The target, pantoate kinase from Thermococcus kodakarensis: MLIRAFIPAHITAFFVPVFHEEPLKAGSLGAGVNLSKGTNVFASIETGTLERHIHVAFNGEPVKREEAEITYYVAEKLVPKDFLGEVEVWQYFDFPNGYGFGNSAGGALGTALALSYAFGGTWLRAAQLAHEAEVKHKGGLGDVIGQLAGGIEVRIKPGGPGIGVTDNLFFEDYKVLVVPLGRLSTREVLDGDVVKAIEVEGRKALEELLKEPKPERMMVLARNFAEKTGLLPGELSEIARELDKVLKNPSSMIMLGKGLFALVRDEEAEKAKQLLSDMNLPYDIAEIYTERPKVGRWVG

The starting design, an 84-residue minibinder: MEELLRIIPQLSEDGTVRFRVGGKVYEVKLSRRQMRRGKRIYRKAVARALDLIFLKGKLTDDDDEIEREIRETFRRAFEEISRD

Predicted structure:
């Protein structure tokens, strides 16, 4: 049996982490964008061995349990303990790991949906398990619930699927320009003053967005959040200022990665591509993904 | 990408696989003796095809080359299954 899941890449614009001992009560407030590129998860399930085997590969490379703790946590909970056979989970990422695109959540949710489809479960229970796996292994707190929401989501009540509450912004003709430059060390950027600023500025950004719930407003608030918290590195700030010269809405930092994103229309996209090419900087453009994740028996 | 995924031959529960070579559709049915080994070889060929689509296909615009490599992967897989 072969099952495919697709999970959109998820970019957080601004956020407030909300911690809790119970994983489903942990989450984040904020806003984010879901992309038409993301994570494809394939589950291959075959019976007929004397043992229960689970194997994981990322981008075609087999990975050890220590390197795939979140995926194995999900798989161990969903593959029946009395299953005799082989379960292989193959994850393919459209963006690099650690760049702020929600890849670990995409892998967790995609695996949870694919294995729940095969062995039994529901969308909500699969998503709750993926969120739990993320929380327990220090993954993103808002990526799973954001990926379920799709589009441009606003996380208005913290928590995982079934507890947290999301809303969606209306938009027309926007695509997402991304400038993925690298990984960001959270130890380098998250100190006591920055953490306090995230709490204050993130709640303020959410409050202001809800007063004027528009994608354009979200980008203004996201840029202000990145600057006032001190999260935005000087190198990114300089690139953002140059990029903004050809955009109608400000670009902002991908939370948390060394990279920028912007909401652009086709004319702006062409100008931005030229500018980024002249600067010898990488970029990609994706549609905004407005549907729920895909899961099903893969038949071609 | 979705178009390339559709090229991968499907293995039915009864052990039937259909694939296209040179504009002709071929059907191969695994015997009961071939089922375990044939499924394993098929699964490896699927994993190889997915690597071609998601990894190599990301590096090139030549979908025709990727398609040819996928078809060759399955041609070799079914030759291997057919050897007793």
């Amino acid at each position: 049996m072969l099952i495919r899941a697709f999970i959109p890449a998820h970019i957080t614009a601004f956020f407030v982490p909300v911690f809790h001992e119970e994983p489903l009560k942990a989450g984040s407030l904020g806003a984010g964008v879901n992309l038409s590129k993301g994570t494809n998860v394939f589950a291959s399930i075959e019976t007929g061995t004397l043992e229960r085997h689970i194997h994981v590969a990322f981008n075609g490379e087999p990975v050890k349990r220590e390197e795939a703790e979140i995926t194995y946590y999900v798989a161990e909970k969903l593959v029946p303990k009395d299953f005799l056979g082989e379960v292989e989970v193959w994850q393919y990422f459209d963006f690099p790991n650690g760049y702020g695109f929600g890849n670990s959540a995409g892998g967790a949710l995609g695996t949870a949906l694919a294995l729940s489809y095969a062995f039994g479960g529901t969308w909500l229970r699969a998503a709750q398990l993926a969120h739990e796996a993320e929380v327990k292994h220090k993954g993103g707190l808002g990526d799973v619930i954001g990926q379920l929401a799709g589009g441009i989501e606003v996380r208005i009540k913290p928590g995982g699927p079934g507890i947290g509450v999301t809303d969606n912004l209306f938009f027309e003709d926007y695509k997402v320009l991304v400038v993925p430059l690298g990984r960001l060390s959270t130890r380098e950027v998250l100190d006591g003053d920055v953490v306090k600023a995230i709490e204050v500025e993130g709640r303020k950004a959410l409050e202001e967005l809800l007063k004027e719930p528009k994608p354009e407003r979200m980008m203004v608030l996201a840029r202000n959040f990145a600057e006032k918290t001190g999260l935005l590195p000087g190198e990114l700030s300089e690139i953002a200022r140059e990029l903004d010269k050809v955009l109608k809405n400000p670009s902002s930092m991908i939370m948390l990665g060394k990279g920028l994103f912007a909401l652009v229309r086709d004319e702006e996209a062409e100008k931005a591509k030229q500018l980024l090419s002249d600067m010898n900087l990488p970029y990609d453009i994706a549609e905004i993904y407005t549907e729920r994740p895909k899961v099903g028996r893969w038949v071609g | 990408m979705e178009e390339l995924l559709r090229i991968i031959p499907q293995l039915s529960e009864d052990g039937t696989v259909r694939f296209r070579v040179g504009g002709k559709v071929y059907e191969v049915k695994l015997s009961r003796r071939q089922m375990r080994r044939g499924k394993r070889i098929y699964r490896k060929a699927v994993a190889r095809a997915l690597d071609l689509i998601f990894l190599k296909g990301k590096l090139t615009d030549d979908d025709d080359e990727i398609e040819r490599e996928i078809r060759e992967t399955f041609r070799r897989a079914f030759e291997e299954i057919s050897r007793d």

The site lay across the target's β-strands and neighbouring loops. The binder's second helix covered the target's aromatic F42, W90 and Y92 and reached its acidic E86 and E88, while the first helix and the segment after it met the target's R4 and C-terminal W298, V299 and G300. All structures and binding changes described here were predicted by computation, not observed. Each mutant was built from, and compared with, the best design so far, the incumbent.

## Mutant 1

L50→R and L55→I altered the second helix, where L50 rested against the target's F42, W90, Y92 and W298, and L55 against its N59 and Y92. With these mutations, the binder was predicted to hold the target far less firmly. Both new residues kept those neighbours, and R50 added a hydrogen bond to the target's Y92. Burying a charge among aromatic rings probably cost more than that bond repaid, although neither mutation was tested alone. The incumbent stayed.

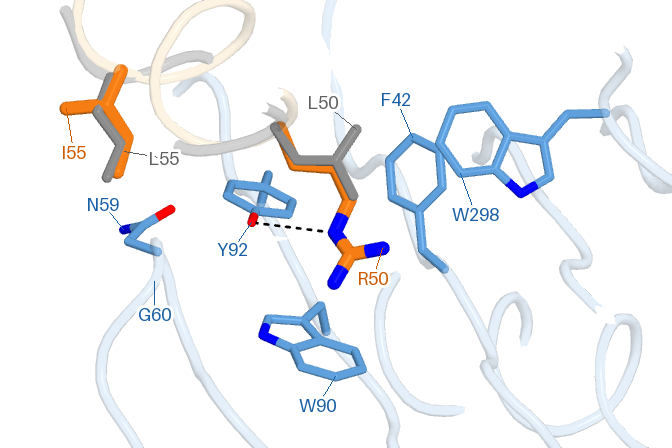
L50→R and L55→I near the target's F42, N59, W90, Y92 and W298, with old side chains gray, new ones orange and target residues blue. Dashes in these pictures mark polar contacts in a single prediction; the text follows the consensus of the predictions, so the two can differ.

## Mutant 2

I8→D, D51→Y and F54→Q came together. I8 had leaned on the target's W298, D51 had hydrogen-bonded to its Y92, and F54 had covered its N40, F42 and Y92. When these were introduced, the modelled complex was much weaker. The binder shifted, with Y51 hydrogen-bonding to the target's D94 and F93 backbone, Q54 to its N40, and D8 only grazing its G300. These bonds apparently could not replace the lost hydrophobic packing, and the mutant was dropped.

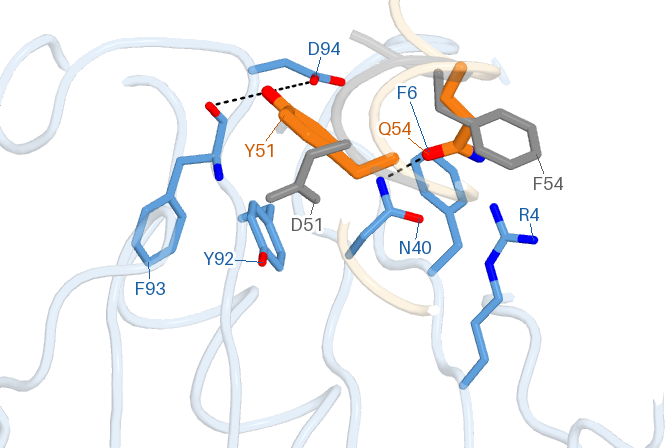
D51→Y and F54→Q near the target's N40, Y92, F93 and D94, with the old binder laid onto the new pose.

## Mutant 3

R6→E replaced a residue lying against the target's G300, and E79→A one with no lasting target contact. The pair gave no shift in predicted binding. Neither new residue engaged the target, while the binder's Q10 picked up G300, suggesting that the arginine was dispensable. The incumbent remained.

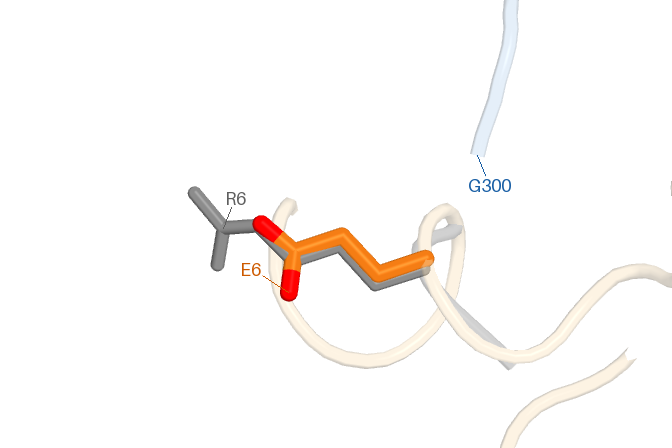
R6→E beside the target's G300.

## Mutant 4

R43→H, F54→Y and K58→I all fell in the second helix. R43 had formed salt bridges with the target's E86 and E88 and touched its S44, E46 and W90; F54 had covered the target's N40, F42 and Y92; K58 had hydrogen-bonded to its F93 backbone. Of the two designs, the incumbent was predicted to bind far better and was kept. Y54 preserved the ring's packing, but I58 lost contact, and H43 traded the salt bridges for hydrogen bonds to the target's S44 and E46. Histidine, shorter and mostly uncharged, probably suited this acidic patch poorly.

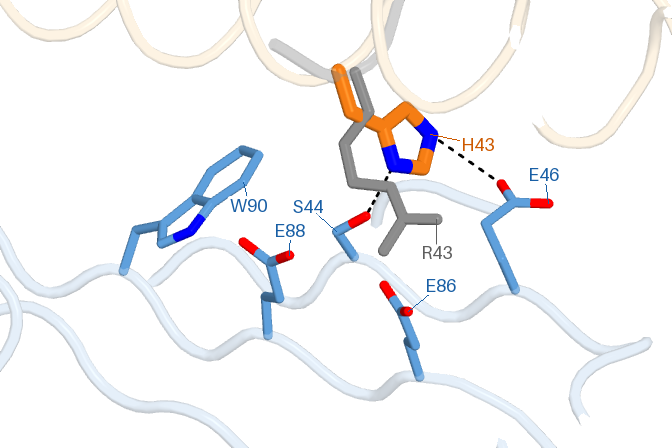
R43→H among the target's S44, E46, E86, E88 and W90.

## Mutant 5

E2→D shortened the partner in a salt bridge with the target's R4, and R6→E reversed the charge beside its G300. Applied to this binder, they were predicted to be neutral. D2 kept the bridge and E6 lay against the same glycine, so either acid seemed adequate at position 2. The incumbent stood.

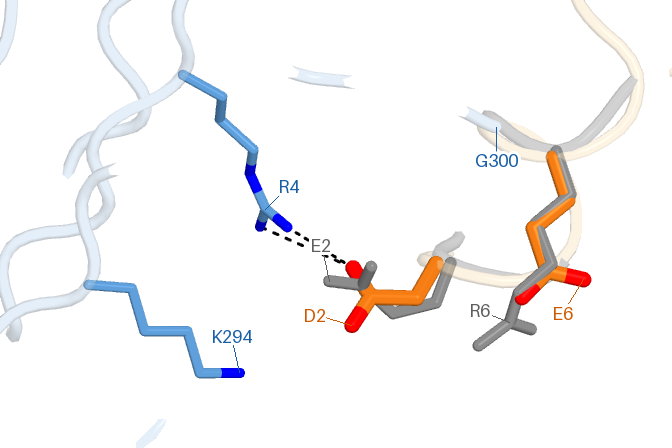
E2→D and R6→E near the target's R4, K294 and G300.

## Mutant 6

E2→S changed the acid paired with the target's R4, and I8→L the residue against its W298. With them, the binder was expected to hold the target less firmly. L8 still met the tryptophan, but S2 made no lasting contact, and the binder's L50 and R43 also lost contacts. The missing salt bridge was a plausible cause. Neither mutation was retained.

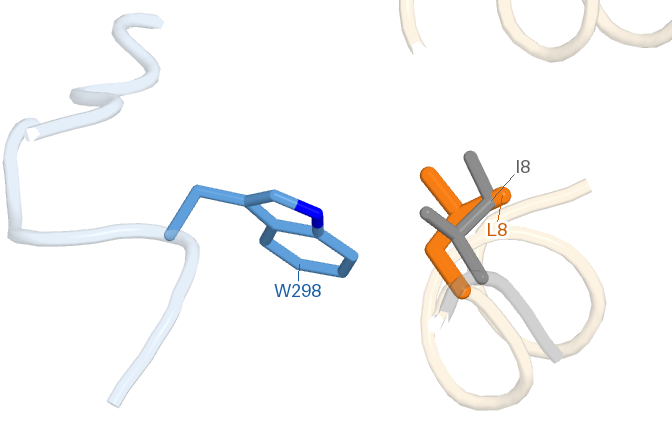
I8→L beside the target's W298.

## Mutant 7

S12→E changed a strand residue with no regular target contact, and K39→R one that brushed the target's E46. When they were introduced, the predicted complex was tighter, and this mutant became the incumbent. E12 lightly touched the target's R297, and R39 its E46 and T47. Elsewhere, the binder's R20 bonded to the target's G300 backbone and Y42 met its L2, though R43 lost the bridge to its E88. Complementary charges at the rim may have helped, but such faint contacts did not establish the cause.

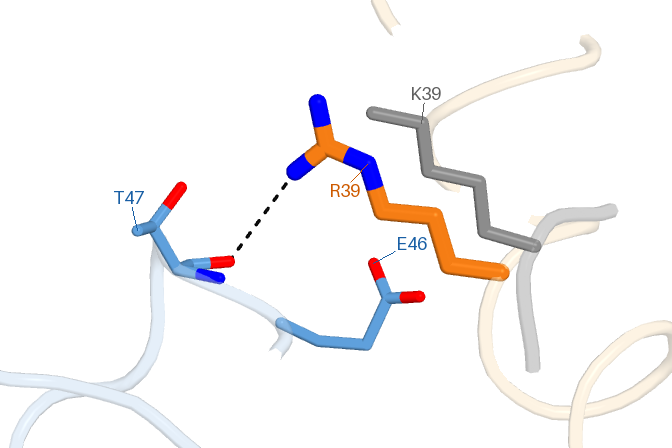
K39→R near the target's E46 and T47.

## Mutant 8

L5→I, Q10→F and R43→H were combined. L5 had nestled against the target's R4, F42 and W298; Q10 had bonded to its W298 backbone and touched V299; R43 had bridged to its E86. The result was a steep decline in predicted binding. I5 retained only the tryptophan, while F10 and H43 hardly reached the target. Reduced packing and lost polar bonds could each have contributed. The incumbent stayed.

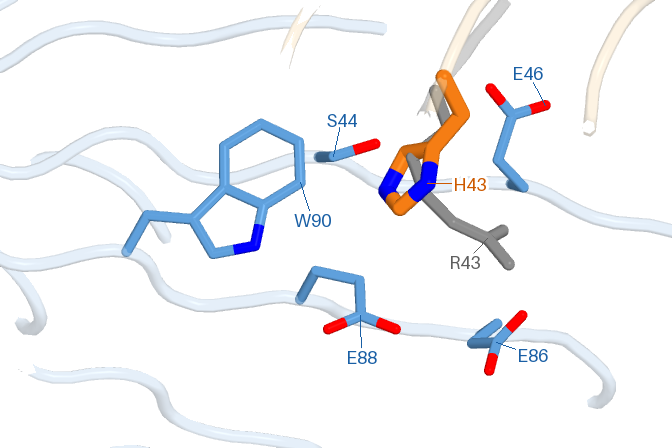
R43→H near the target's S44, E86 and W90.

## Mutant 9

L5→M altered the residue against the target's R4, F42 and W298, and K58→V the donor to its F93 backbone. Of the two designs, the better predicted binder was the incumbent, which was kept. M5 held the aromatic contacts but lost the arginine, and V58 left the interface. Valine cannot donate a side-chain hydrogen bond, which may explain part of the loss.

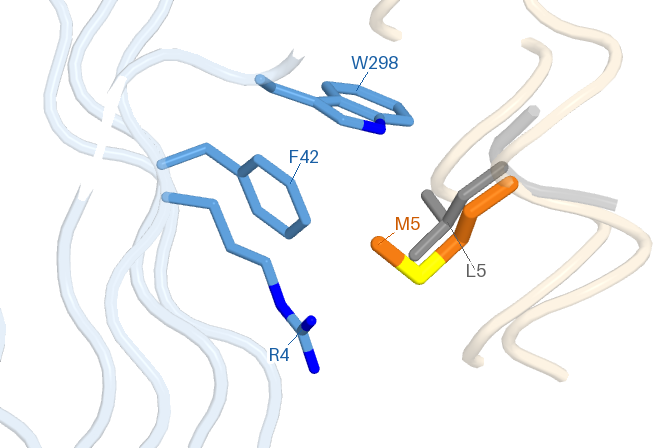
L5→M among the target's R4, F42 and W298.

## Mutant 10

E2→D, R40→Y and R43→E were made together. E2 had paired with the target's R4 and R43 with its E86, while R40 had no stable partner. This set was predicted to be strongly detrimental. The binder moved, placing Y40 against the target's P96, P180, P282 and D284 and E43 against its P96, with D2 unpaired. Repulsion between E43 and the target's glutamates probably disfavoured the original pose. The mutant was discarded.

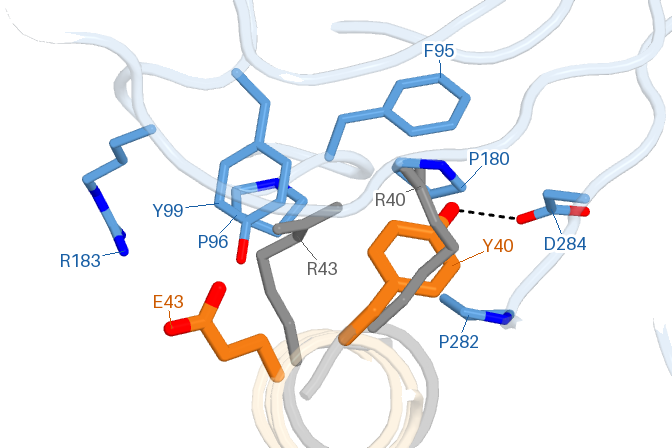
R43→E and R40→Y near the target's P96, P180, P282 and D284, with the old binder laid onto the new pose.

## Mutant 11

E2→H, Q10→R and F54→I replaced residues that had engaged, respectively, the target's R4, its W298 and V299, and its N40, F42 and Y92. With these mutations, the binder was predicted to hold far less firmly, and the incumbent remained. The mutant could not be placed reliably on the target, so its contacts were unknown. Losing both an acid and an aromatic ring was only a tentative explanation.

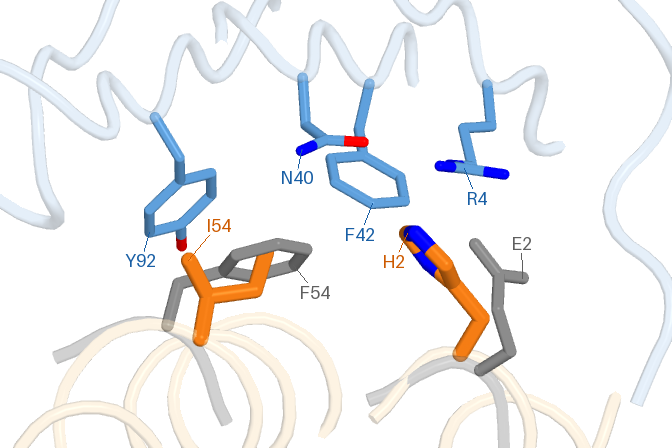
F54→I and E2→H with the target's R4, N40, F42 and Y92.

## Mutant 12

V46→I, A47→L and K58→R each enlarged a side chain. V46 had touched the target's L2, W90 and W298, A47 its W90, and K58 its F93 backbone. When they were introduced, the computed complex was weaker. R58 kept the backbone bond, but I46 and L47 both met only the target's W90. Extra bulk over that ring may have kept the helix from settling. The incumbent stood.

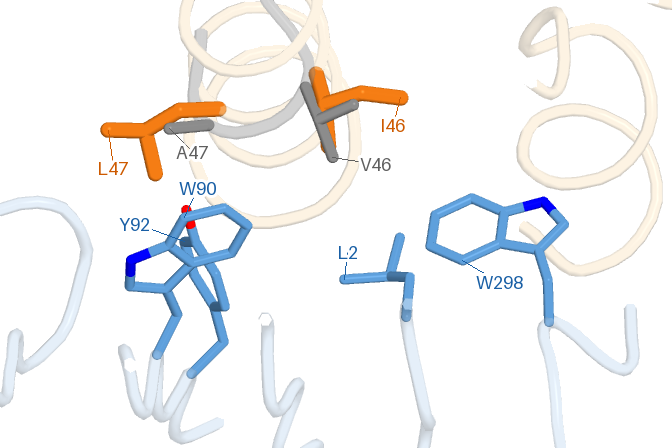
V46→I and A47→L near the target's L2, W90, Y92 and W298.

## Mutant 13

R6→E and I7→L altered the first helix, and L55→I the second. R6 had touched the target's G300 and L55 its N59 and Y92, while I7 had no lasting contact. Together they improved predicted binding, and the mutant became the incumbent. I55 kept the same neighbours, E6 grazed the target's W298, and L7 remained uninvolved. Some contacts disappeared elsewhere, but the binder's E2 gained a salt bridge to the target's K294, I8 a backbone bond to its W298, and Q10 a bond to its R297. The benefit was perhaps indirect, through better seating of this segment. Tolerance of I55 also pointed to R50 as the likelier problem in mutant 1.

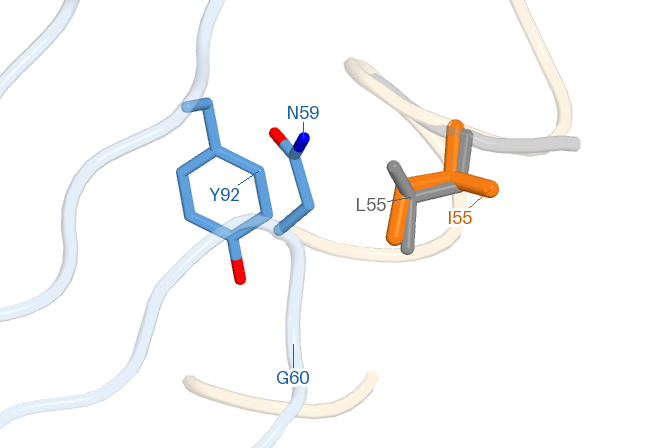
L55→I near the target's N59, G60 and Y92.

## Mutant 14

P9→A and E13→D changed loop residues. P9 had no regular target contact, whereas E13 lay against the target's T47 and hydrogen-bonded to it. Of the two designs, the incumbent was predicted to bind much better and was retained. Neither new residue engaged the target, and the binder's L5, I8 and Q10 lost hydrogen bonds to its W298 and R297. Aspartate was probably too short, and proline may have braced the segment.

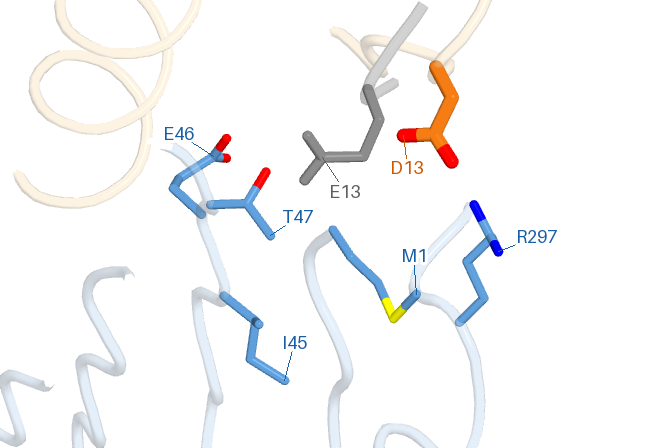
E13→D near the target's M1, E46 and T47.

## Mutant 15

Q10→V was paired with E13→D. Q10 had hydrogen-bonded to the target's L2 backbone and R297, and E13 to its T47. These mutations were predicted to be detrimental, so the incumbent stayed. V10 rested on the target's V299, and D13 only skimmed its M1. A small hydrophobic contact apparently did not make up for the lost hydrogen bonds.

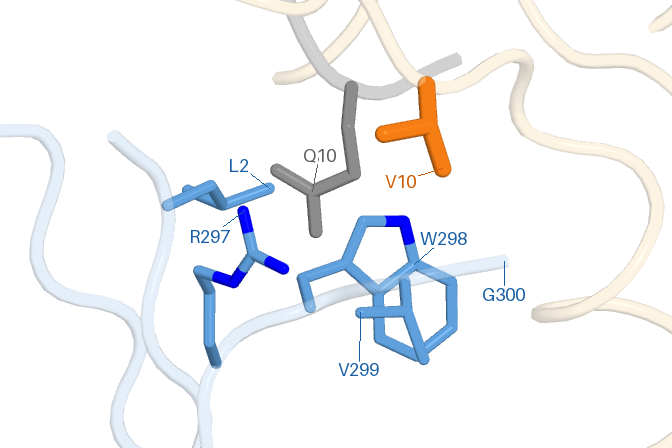
Q10→V near the target's L2, R297, W298, V299 and G300.

## The final design

The best design was mutant 13, which carried R6→E, I7→L, S12→E, K39→R and L55→I. It was predicted to bind better than the start, with a confidently modelled interface.

Its sequence: MEELLELIPQLEEDGTVRFRVGGKVYEVKLSRRQMRRGRRIYRKAVARALDLIFIKGKLTDDDDEIEREIRETFRRAFEEISRD

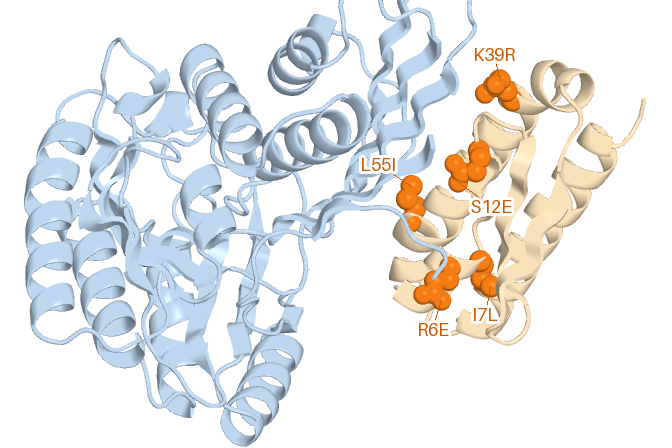
The final complex, with the target pale blue, the binder pale orange and side chains that differ from the start as orange spheres.

Because mutations came in groups, individual preferences remained inferences. The predictions favoured a hydrophobic core over the target's F42, W90, Y92 and W298, supplied by the binder's L5, I8, L50, F54 and leucine or isoleucine at 55, with compact V46 and A47 above the target's W90.

Around that core, they favoured matched charges: an acid at binder position 2 for the target's R4 and K294, E12 for its R297, and R43 for its glutamates. Hydrogen bonds from the binder's Q10, E13, D51 and K58 completed the rim, with P9 possibly bracing the first loop. The predictions argued against charged or polar replacements in the core, extra bulk at 46 and 47, histidine or an acid at 43, aspartate at 13, and nonpolar side chains at 10 and 58.